# Reading an antibody interface with a SmpA/OmlA lipoprotein

The starting design is an antibody Fv that sits across two helices and the neighbouring loops of a bacterial lipoprotein SmpA/OmlA domain-containing protein. All structures and outcomes here come from computation, and none is measured.

Target: MKRLLMALPLVFIVGCSGFATKTEGTKIKKESVLQIEPGTTTRQMIIDEFGEPSSVKTENGTEKMTYIFKEKKTPSYLGGLVENETRSKEETKTLEVTISDDVVRTFRFKSAEE

Starting design: VH: QVQLQESGPGLVKPSETLSLTCTVSGFPSKVKIIHWVRQAPGKGLEWLGVITDSGDTNYNTPFTSRLTISVDTSKNQFSLKLSSVTAADTAVYYCARQYFSYLDHWGQGTLVTVSS VL: EIVLTQSPDFQSVTPKEKVTITCRASQSVGRSLHWYQQKPDQSPKLLIKHASKLESGIPSRFSGSGSGTDFTLTINSLEAEDAATYYCQQSDDSRLTFGQGTKLEIK

Computed backbone of the complex, before any changes:
Amino acid sequence: MKRLLMALPLVFIVGCSGFATKTEGTKIKKESVLQIEPGTTTRQMIIDEFGEPSSVKTENGTEKMTYIFKEKKTPSYLGGLVENETRSKEETKTLEVTISDDVVRTFRFKSAEE
Amino acid sequence: QVQLQESGPGLVKPSETLSLTCTVSGFPSKVKIIHWVRQAPGKGLEWLGVITDSGDTNYNTPFTSRLTISVDTSKNQFSLKLSSVTAADTAVYYCARQYFSYLDHWGQGTLVTVSS
Amino acid sequence: EIVLTQSPDFQSVTPKEKVTITCRASQSVGRSLHWYQQKPDQSPKLLIKHASKLESGIPSRFSGSGSGTDFTLTINSLEAEDAATYYCQQSDDSRLTFGQGTKLEIK
């Protein structure tokens, strides 16, 4: 005796519609960081590309410019009406540039996710 | 003195592969980022793709099935291959250097005509 | 894909006049918008980088402004040599896009 399962329920599965994105600071593009050349890239080239630094520290004629960019993505549903904060992710990108005599001497780039 | 020069055949038959080379010199940095851009006669600029000298690529979506961009770092040559061409692929083809976020040097361009 | 829409498509202007060309992005590109000039039968030439920074060797009559989605190229005293097609280009996405171009003719 065969039993045919009645109709499959028509379920509109509302998955994640996307992300509610919140950013802080100016975007730091990795391909731009890779083009920084110690001894050649000037302070002004850094300002032109990355904007005003988040902070500047000067010690003994050496200037350290720090750029911080944070991006928080929170899963959203129902066209953005509902957000799942417990599944949110925050990425922090940090670029530190050491300047002496108006040229870059060293730089450090770090990307971290929480 | 960044210099870029496109070279390749000016005439390609329909359904065949268009093949171009961009020869570069004078880059002050070890990192080279080269874009291919084309312009159909009387039309605007159309971005095709990008490659680094490490071989990393990104292609414009309509071209992902037909386009291959490659590099020979020993010769400072960047190559473009576009398969299965039609008359719609007739254009001037440019290579251009990306410096930071912008294309600061362009080759002179080479016209490729797709015709039977 | 980030779409750039320029306005106008075409403009005919007398010398010495001020010209304004706009570029609108379909989403924010911050300041990652650049302007190019292309004269007939020539390669594009960079004019303005990062929305407002004049490229070295470009005359000061050219200027750019804007951020986010709305950008403007201004030519403040048009000269005959400025007859060209002008393109905006975004670099916020690694997949670059260009505006459709604005053709500028001199009367």

Numbering runs sequentially along each chain. Binder residues carry VH or VL, and unlabelled residues are the target's.

In CDR-H3, VH Phe100 lies against Ser32, Gln35 and Glu49, while VH Ser101 hydrogen-bonds to Glu49. In CDR-H1, VH Ser29 bonds to Glu37 and VH Ile33 rests on Gln35. From CDR-L2, VL His50 engages Asp48 and Glu49, and VL Lys53 pairs with Asp48. From CDR-L3, VL Ser91 and VL Asp92 hold Lys29 and Lys27, respectively.

Each mutant is built on and compared with the reference, the best design so far.

## Around Lys29, Glu31 and Glu49

VH S101N with VL H50R is predicted to weaken binding greatly. Both original residues hydrogen-bond to Glu49, and the mutant cannot be placed reliably. The larger side chains may not fit, even though arginine complements the local charge.

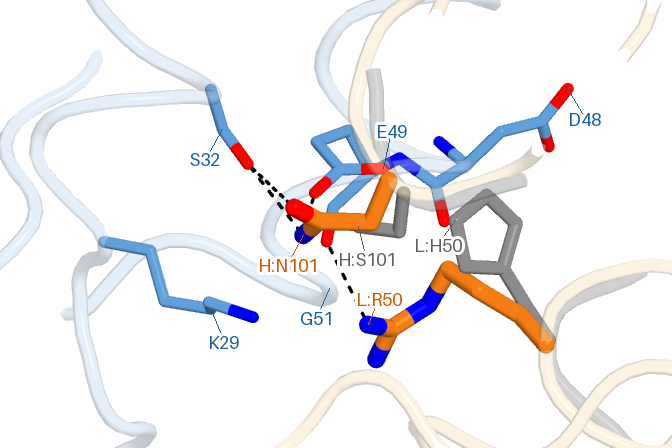
VL H50R and VH S101N near Asp48 and Glu49, with old side chains gray, new ones orange and target residues blue. The close-ups each come from a single predicted structure, whose polar contacts are dashed; the text follows the consensus of the predictions, so the two can differ.

The binder with VH Q98G (CDR-H3), VL R31K (CDR-L1) and VL S91Y is a comparable predicted hit, so the reference stays. VL Tyr91 gains packing and a hydrogen bond at Glu31, while VL Asp92 loses its Lys27 salt bridge. These changes may cancel, as the other two positions had little contact to lose.

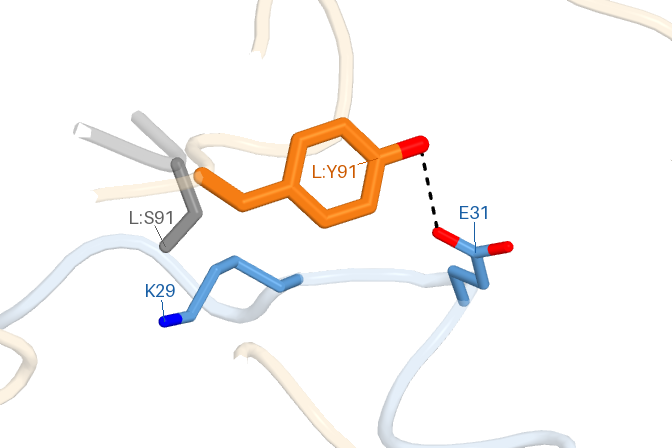
VL S91Y beside Lys29 and Glu31.

The modelled consequence of VH Q98L with VL S94N (CDR-L3) is stronger binding, and both carry forward. VH Leu98 only grazes Glu31 and Gln35, as glutamine did. VL Asn94 gains packing and a hydrogen bond with Glu31, a plausible source of the benefit, though neither mutation is tested alone.

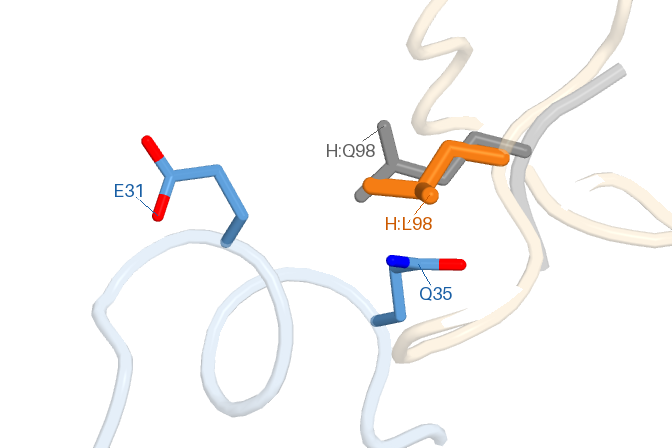
VH Q98L near Glu31 and Gln35.

VL R31L with VL S32D, both in CDR-L1, probably impairs binding, going by the prediction. VL Asp32 forms a salt bridge with Lys29 but brings negative charge close to Glu49. Leucine gives up the arginine's bond to the Asp48 backbone, and VH Ser101 loses Glu49, costs that seem to outweigh the new pair.

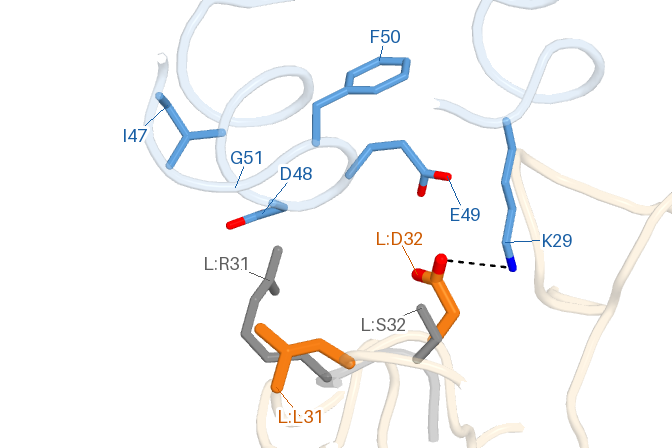
VL S32D and VL R31L near Lys29, Asp48 and Glu49.

In terms of predicted binding, VH S101H, VL H50N and VL N94K make the binder far inferior to the reference. They replace hydrogen-bonding partners of Lys29, Glu31, Asp48 and Glu49 all at once. No dependable pose emerges to show which change matters most.

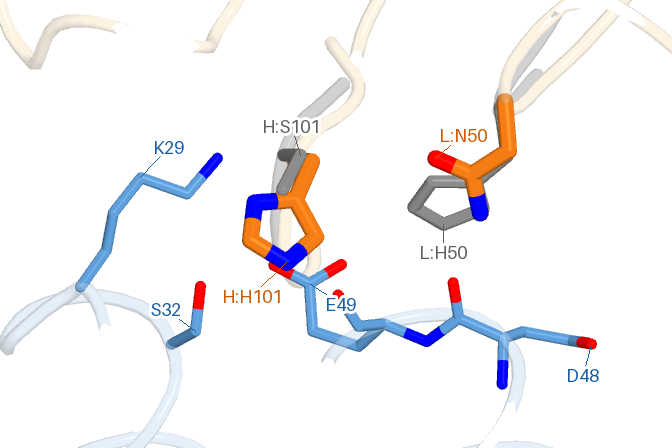
VH S101H and VL H50N overlaid on the reference pose near Asp48 and Glu49.

Combining VH S101K, VL R31S and VL K53N is expected to weaken binding. VH Lys101 pairs with Glu49 but approaches the like-charged Lys29. At Asp48, the arginine's backbone contact disappears and a hydrogen bond replaces the salt bridge. The pose also shifts. A charge introduced between Lys29 and Glu49 seems to attract one while repelling the other.

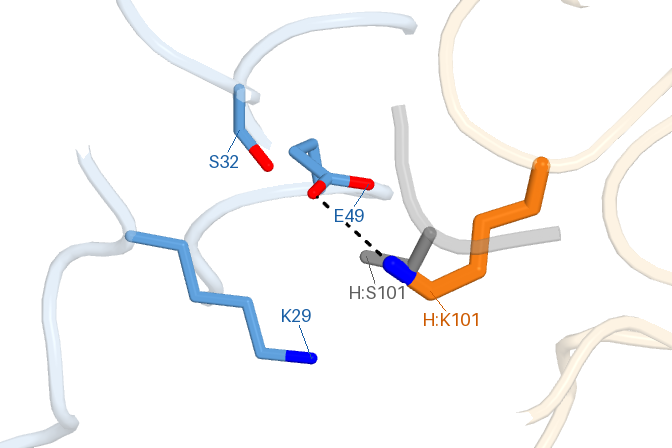
VH S101K beside Lys29, Ser32 and Glu49.

## The Gly25 loop and the helical face

The binder with VH V31K (CDR-H1), VL G30W (CDR-L1) and VL S91L is a stronger predicted hit and becomes the reference. Where glycine made no lasting contact, VL Trp30 covers Thr26, Lys27 and Phe69 and hydrogen-bonds to the Gly25 backbone, as a broad ring with an NH donor can. VH Lys31 reaches the Leu34 backbone, while VL Leu91 loses the backbone bond to Lys29. This mutant cannot separate their contributions.

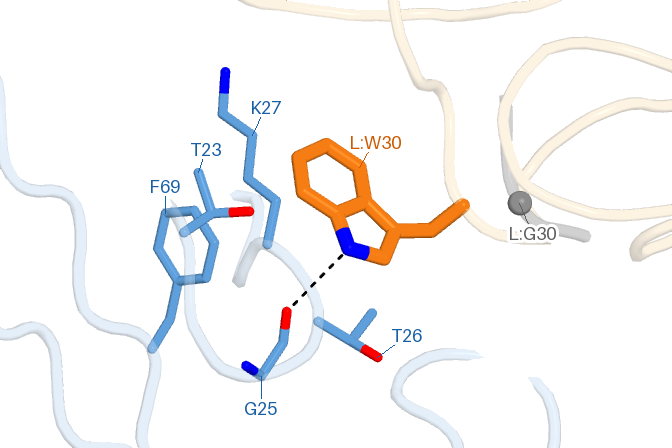
VL G30W with Gly25, Thr26, Lys27 and Phe69.

The computed consequence of VH F100Q is much weaker binding. Without the ring against Ser32, Gln35 and Glu49, the Fv finds no convincing placement. A flexible, polar side chain apparently cannot replace this flat surface spanning both helices.

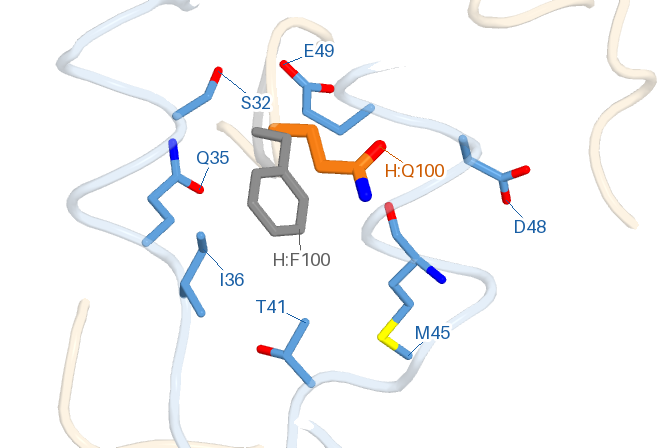
VH F100Q overlaid on the reference pose near Ser32, Gln35 and Glu49.

VH Y99F, in CDR-H3, probably improves binding according to the model, and it is kept. Tyrosine only brushes Gln35 and Met45, whereas phenylalanine settles against Met45. Removing the hydroxyl likely suits that nonpolar neighbour.

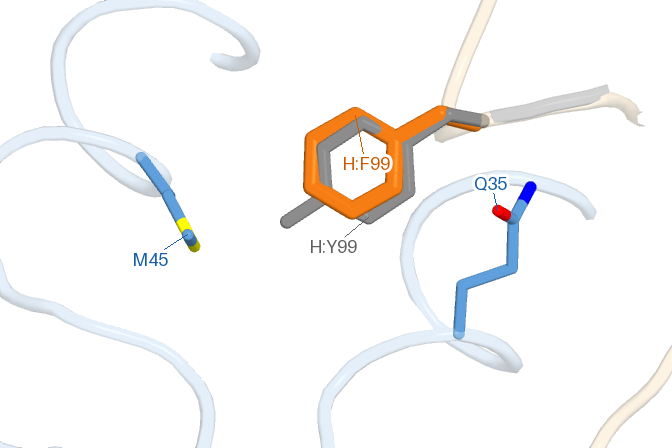
VH Y99F beside Gln35 and Met45.

For predicted binding, VH S29H, VH S101Y and VL H50V leave the binder far below the reference. The old residues supply hydrogen bonds to Glu37, Glu49 and the Asp48 backbone, respectively. Crowding by tyrosine and valine's lack of a polar group are possible causes, but the pose is too uncertain to tell.

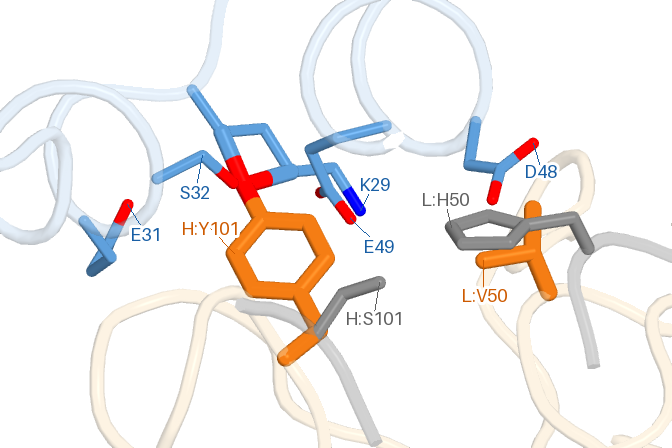
VH S101Y and VL H50V near Lys29, Asp48 and Glu49.

VL W30N with VL H50K weakens modelled binding. Asparagine keeps only a glancing contact with Lys27 from the tryptophan's patch. VL Lys50 gains a salt bridge to Glu49, but the histidine's Asp48 contacts go, as do the bonds from VH Ser101 to Glu49 and VL Ser32 to Lys29.

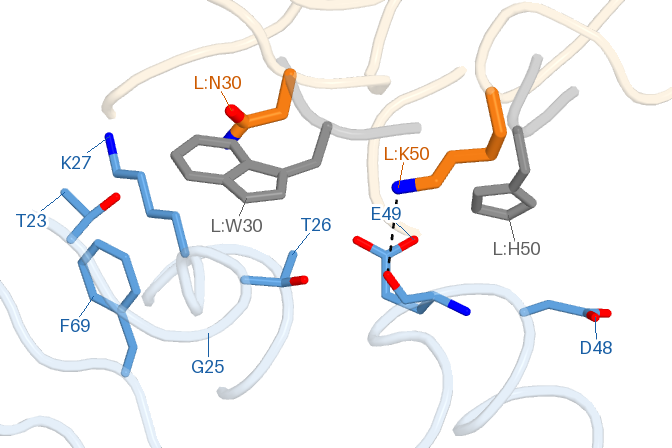
VL W30N and VL H50K with Lys27, Asp48, Glu49 and Phe69.

The binder with VH F100Y and VL D93K (CDR-L3) is a much weaker predicted hit. Tyrosine retains the phenylalanine's contacts, and VL Lys93 retains the backbone bond to Glu31. The contacts do not explain the drop, and either mutation could be responsible.

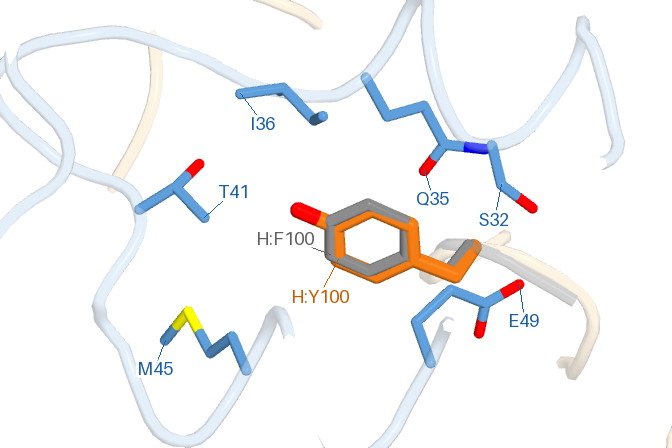
VH F100Y among Ser32, Gln35, Met45 and Glu49.

The expected consequence of reverting with VL W30G is weakened binding. The Gly25 bond and the packing on Thr26, Lys27 and Phe69 all vanish. Because nothing else is mutated, this isolates a contribution from the tryptophan.

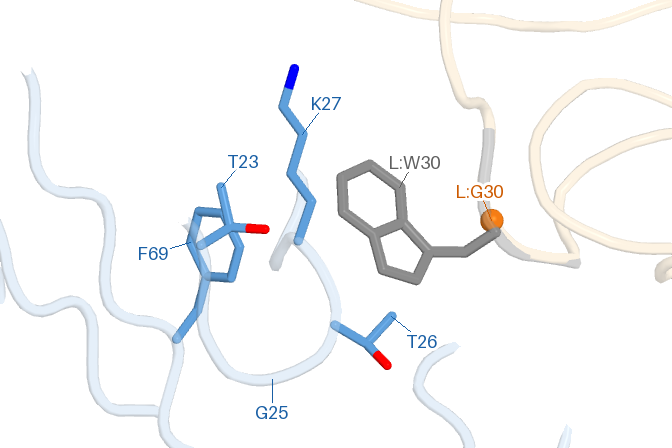
VL W30G near Gly25, Thr26, Lys27 and Phe69.

## CDR-H1, CDR-L3 and their CDR-H3 neighbours

Together, VH S29M, VH K31L and VL N94R probably make little difference to computed binding, and they are not kept. Hydrogen bonds give way mostly to packing: methionine on Glu37, leucine on Gln35 and arginine on Glu31. VH Leu31 also bonds to Glu37 through its backbone. These positions seem to accept several chemistries.

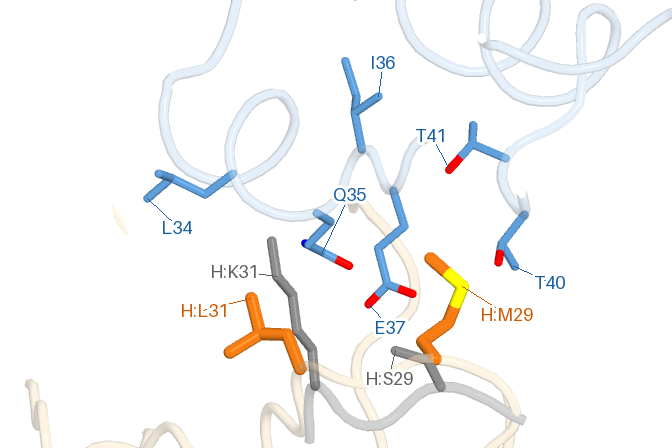
VH K31L and VH S29M near Leu34, Gln35 and Glu37.

In terms of predicted binding, VL D93N puts the binder on par with the reference, which stays. The bond to Glu31 uses the binder's backbone and survives, suggesting that negative charge here is dispensable. It does not follow that lysine is tolerated.

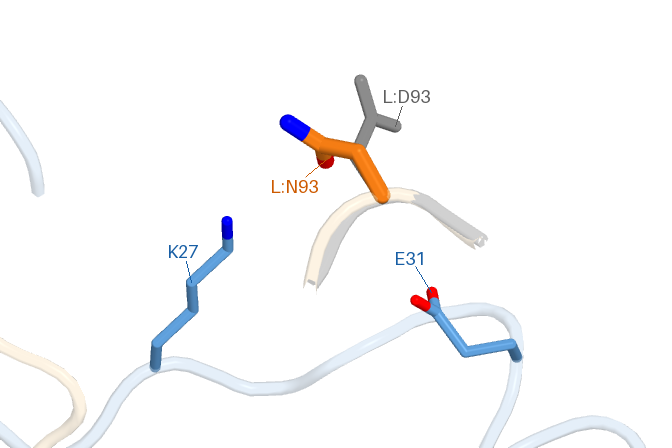
VL D93N near Lys27 and Glu31.

Introducing VH L98S, VH F100K and VL D92H is predicted to weaken binding severely. The central ring and the acid that pairs with Lys27 are both removed, and no trustworthy pose results. This fits the VH F100Q result, though all three mutations may contribute.

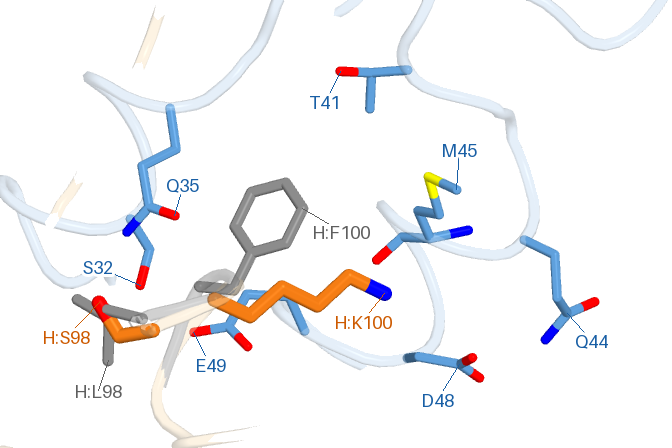
VH F100K and VH L98S overlaid on the reference pose near Gln35, Met45 and Glu49.

The binder with VH S29R and VL D92N is a comparable hit in the model, leaving the reference unchanged. VH Arg29 gains a salt bridge to Glu37 and a bond to the Gln35 backbone, while VL Asn92 trades the Lys27 salt bridge for a hydrogen bond. One change may offset the other.

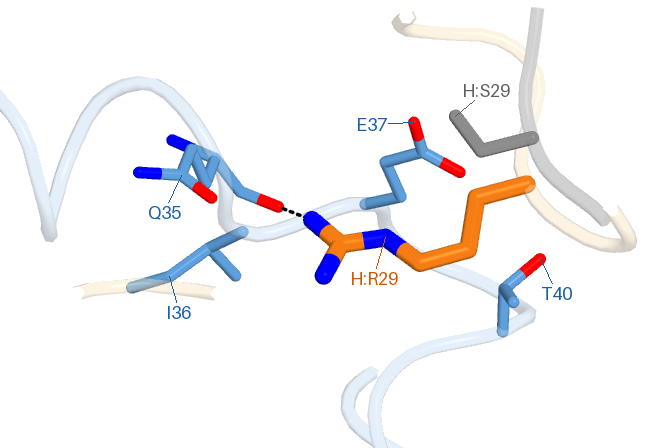
VH S29R beside Gln35 and Glu37.

The predicted consequence of VH I33W, VH S101L and VL L91V is weaker binding. Despite its size, VH Trp33 only skims Leu34 and Gln35. VH Leu101 exchanges the Glu49 hydrogen bond for packing on Lys29, Glu31 and Ser32, and VL Val91 regains a backbone bond to Lys29. Meanwhile VH Phe100 and VL Trp30 lose their hydrogen bonds, so the added bulk may disturb both anchors.

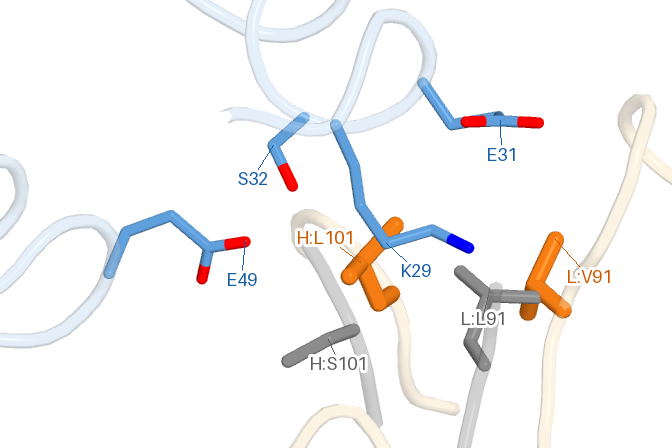
VH S101L and VL L91V near Lys29, Glu31 and Glu49.

## The interface as a whole

The best design carries VH V31K, Q98L and Y99F with VL G30W, S91L and S94N. It has a confidently modelled interface and is predicted to bind far better than the start.

Final design: VH: QVQLQESGPGLVKPSETLSLTCTVSGFPSKKKIIHWVRQAPGKGLEWLGVITDSGDTNYNTPFTSRLTISVDTSKNQFSLKLSSVTAADTAVYYCARLFFSYLDHWGQGTLVTVSS VL: EIVLTQSPDFQSVTPKEKVTITCRASQSVWRSLHWYQQKPDQSPKLLIKHASKLESGIPSRFSGSGSGTDFTLTINSLEAEDAATYYCQQLDDNRLTFGQGTKLEIK

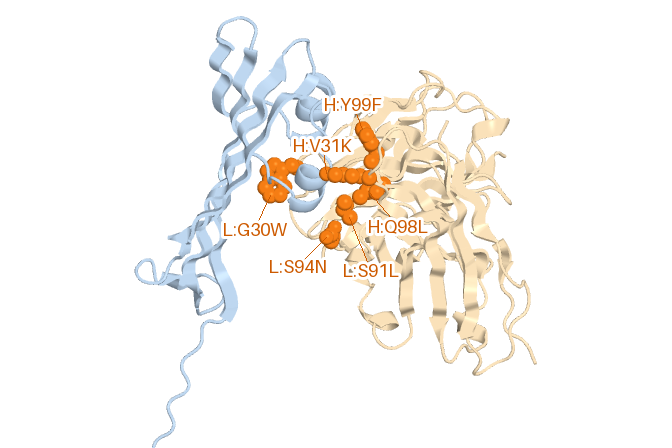
The final complex, with the target pale blue, the binder pale orange and side chains that differ from the start as orange spheres.

The predictions favor aromatic side chains at the main packing sites: VH Phe100 across the helices, VH Phe99 against Met45, and VL Trp30 over Thr26, Lys27 and Phe69. A single mutation supports each choice.

At Asp48 and Glu49, they favor small, polar VH Ser101 and VL His50, with VL Lys53 supplying the salt bridge. Every mutant replacing the serine or histidine fares worse, although neither is changed alone. VH positions 29 and 31 and VL position 94 appear more permissive, and VL Asp93 can become asparagine.

The changes to avoid, on these predictions, are removing the aromatic anchors, enlarging VH Ser101, and adding a charge between Lys29 and Glu49, where a new salt bridge comes with a like-charged neighbour.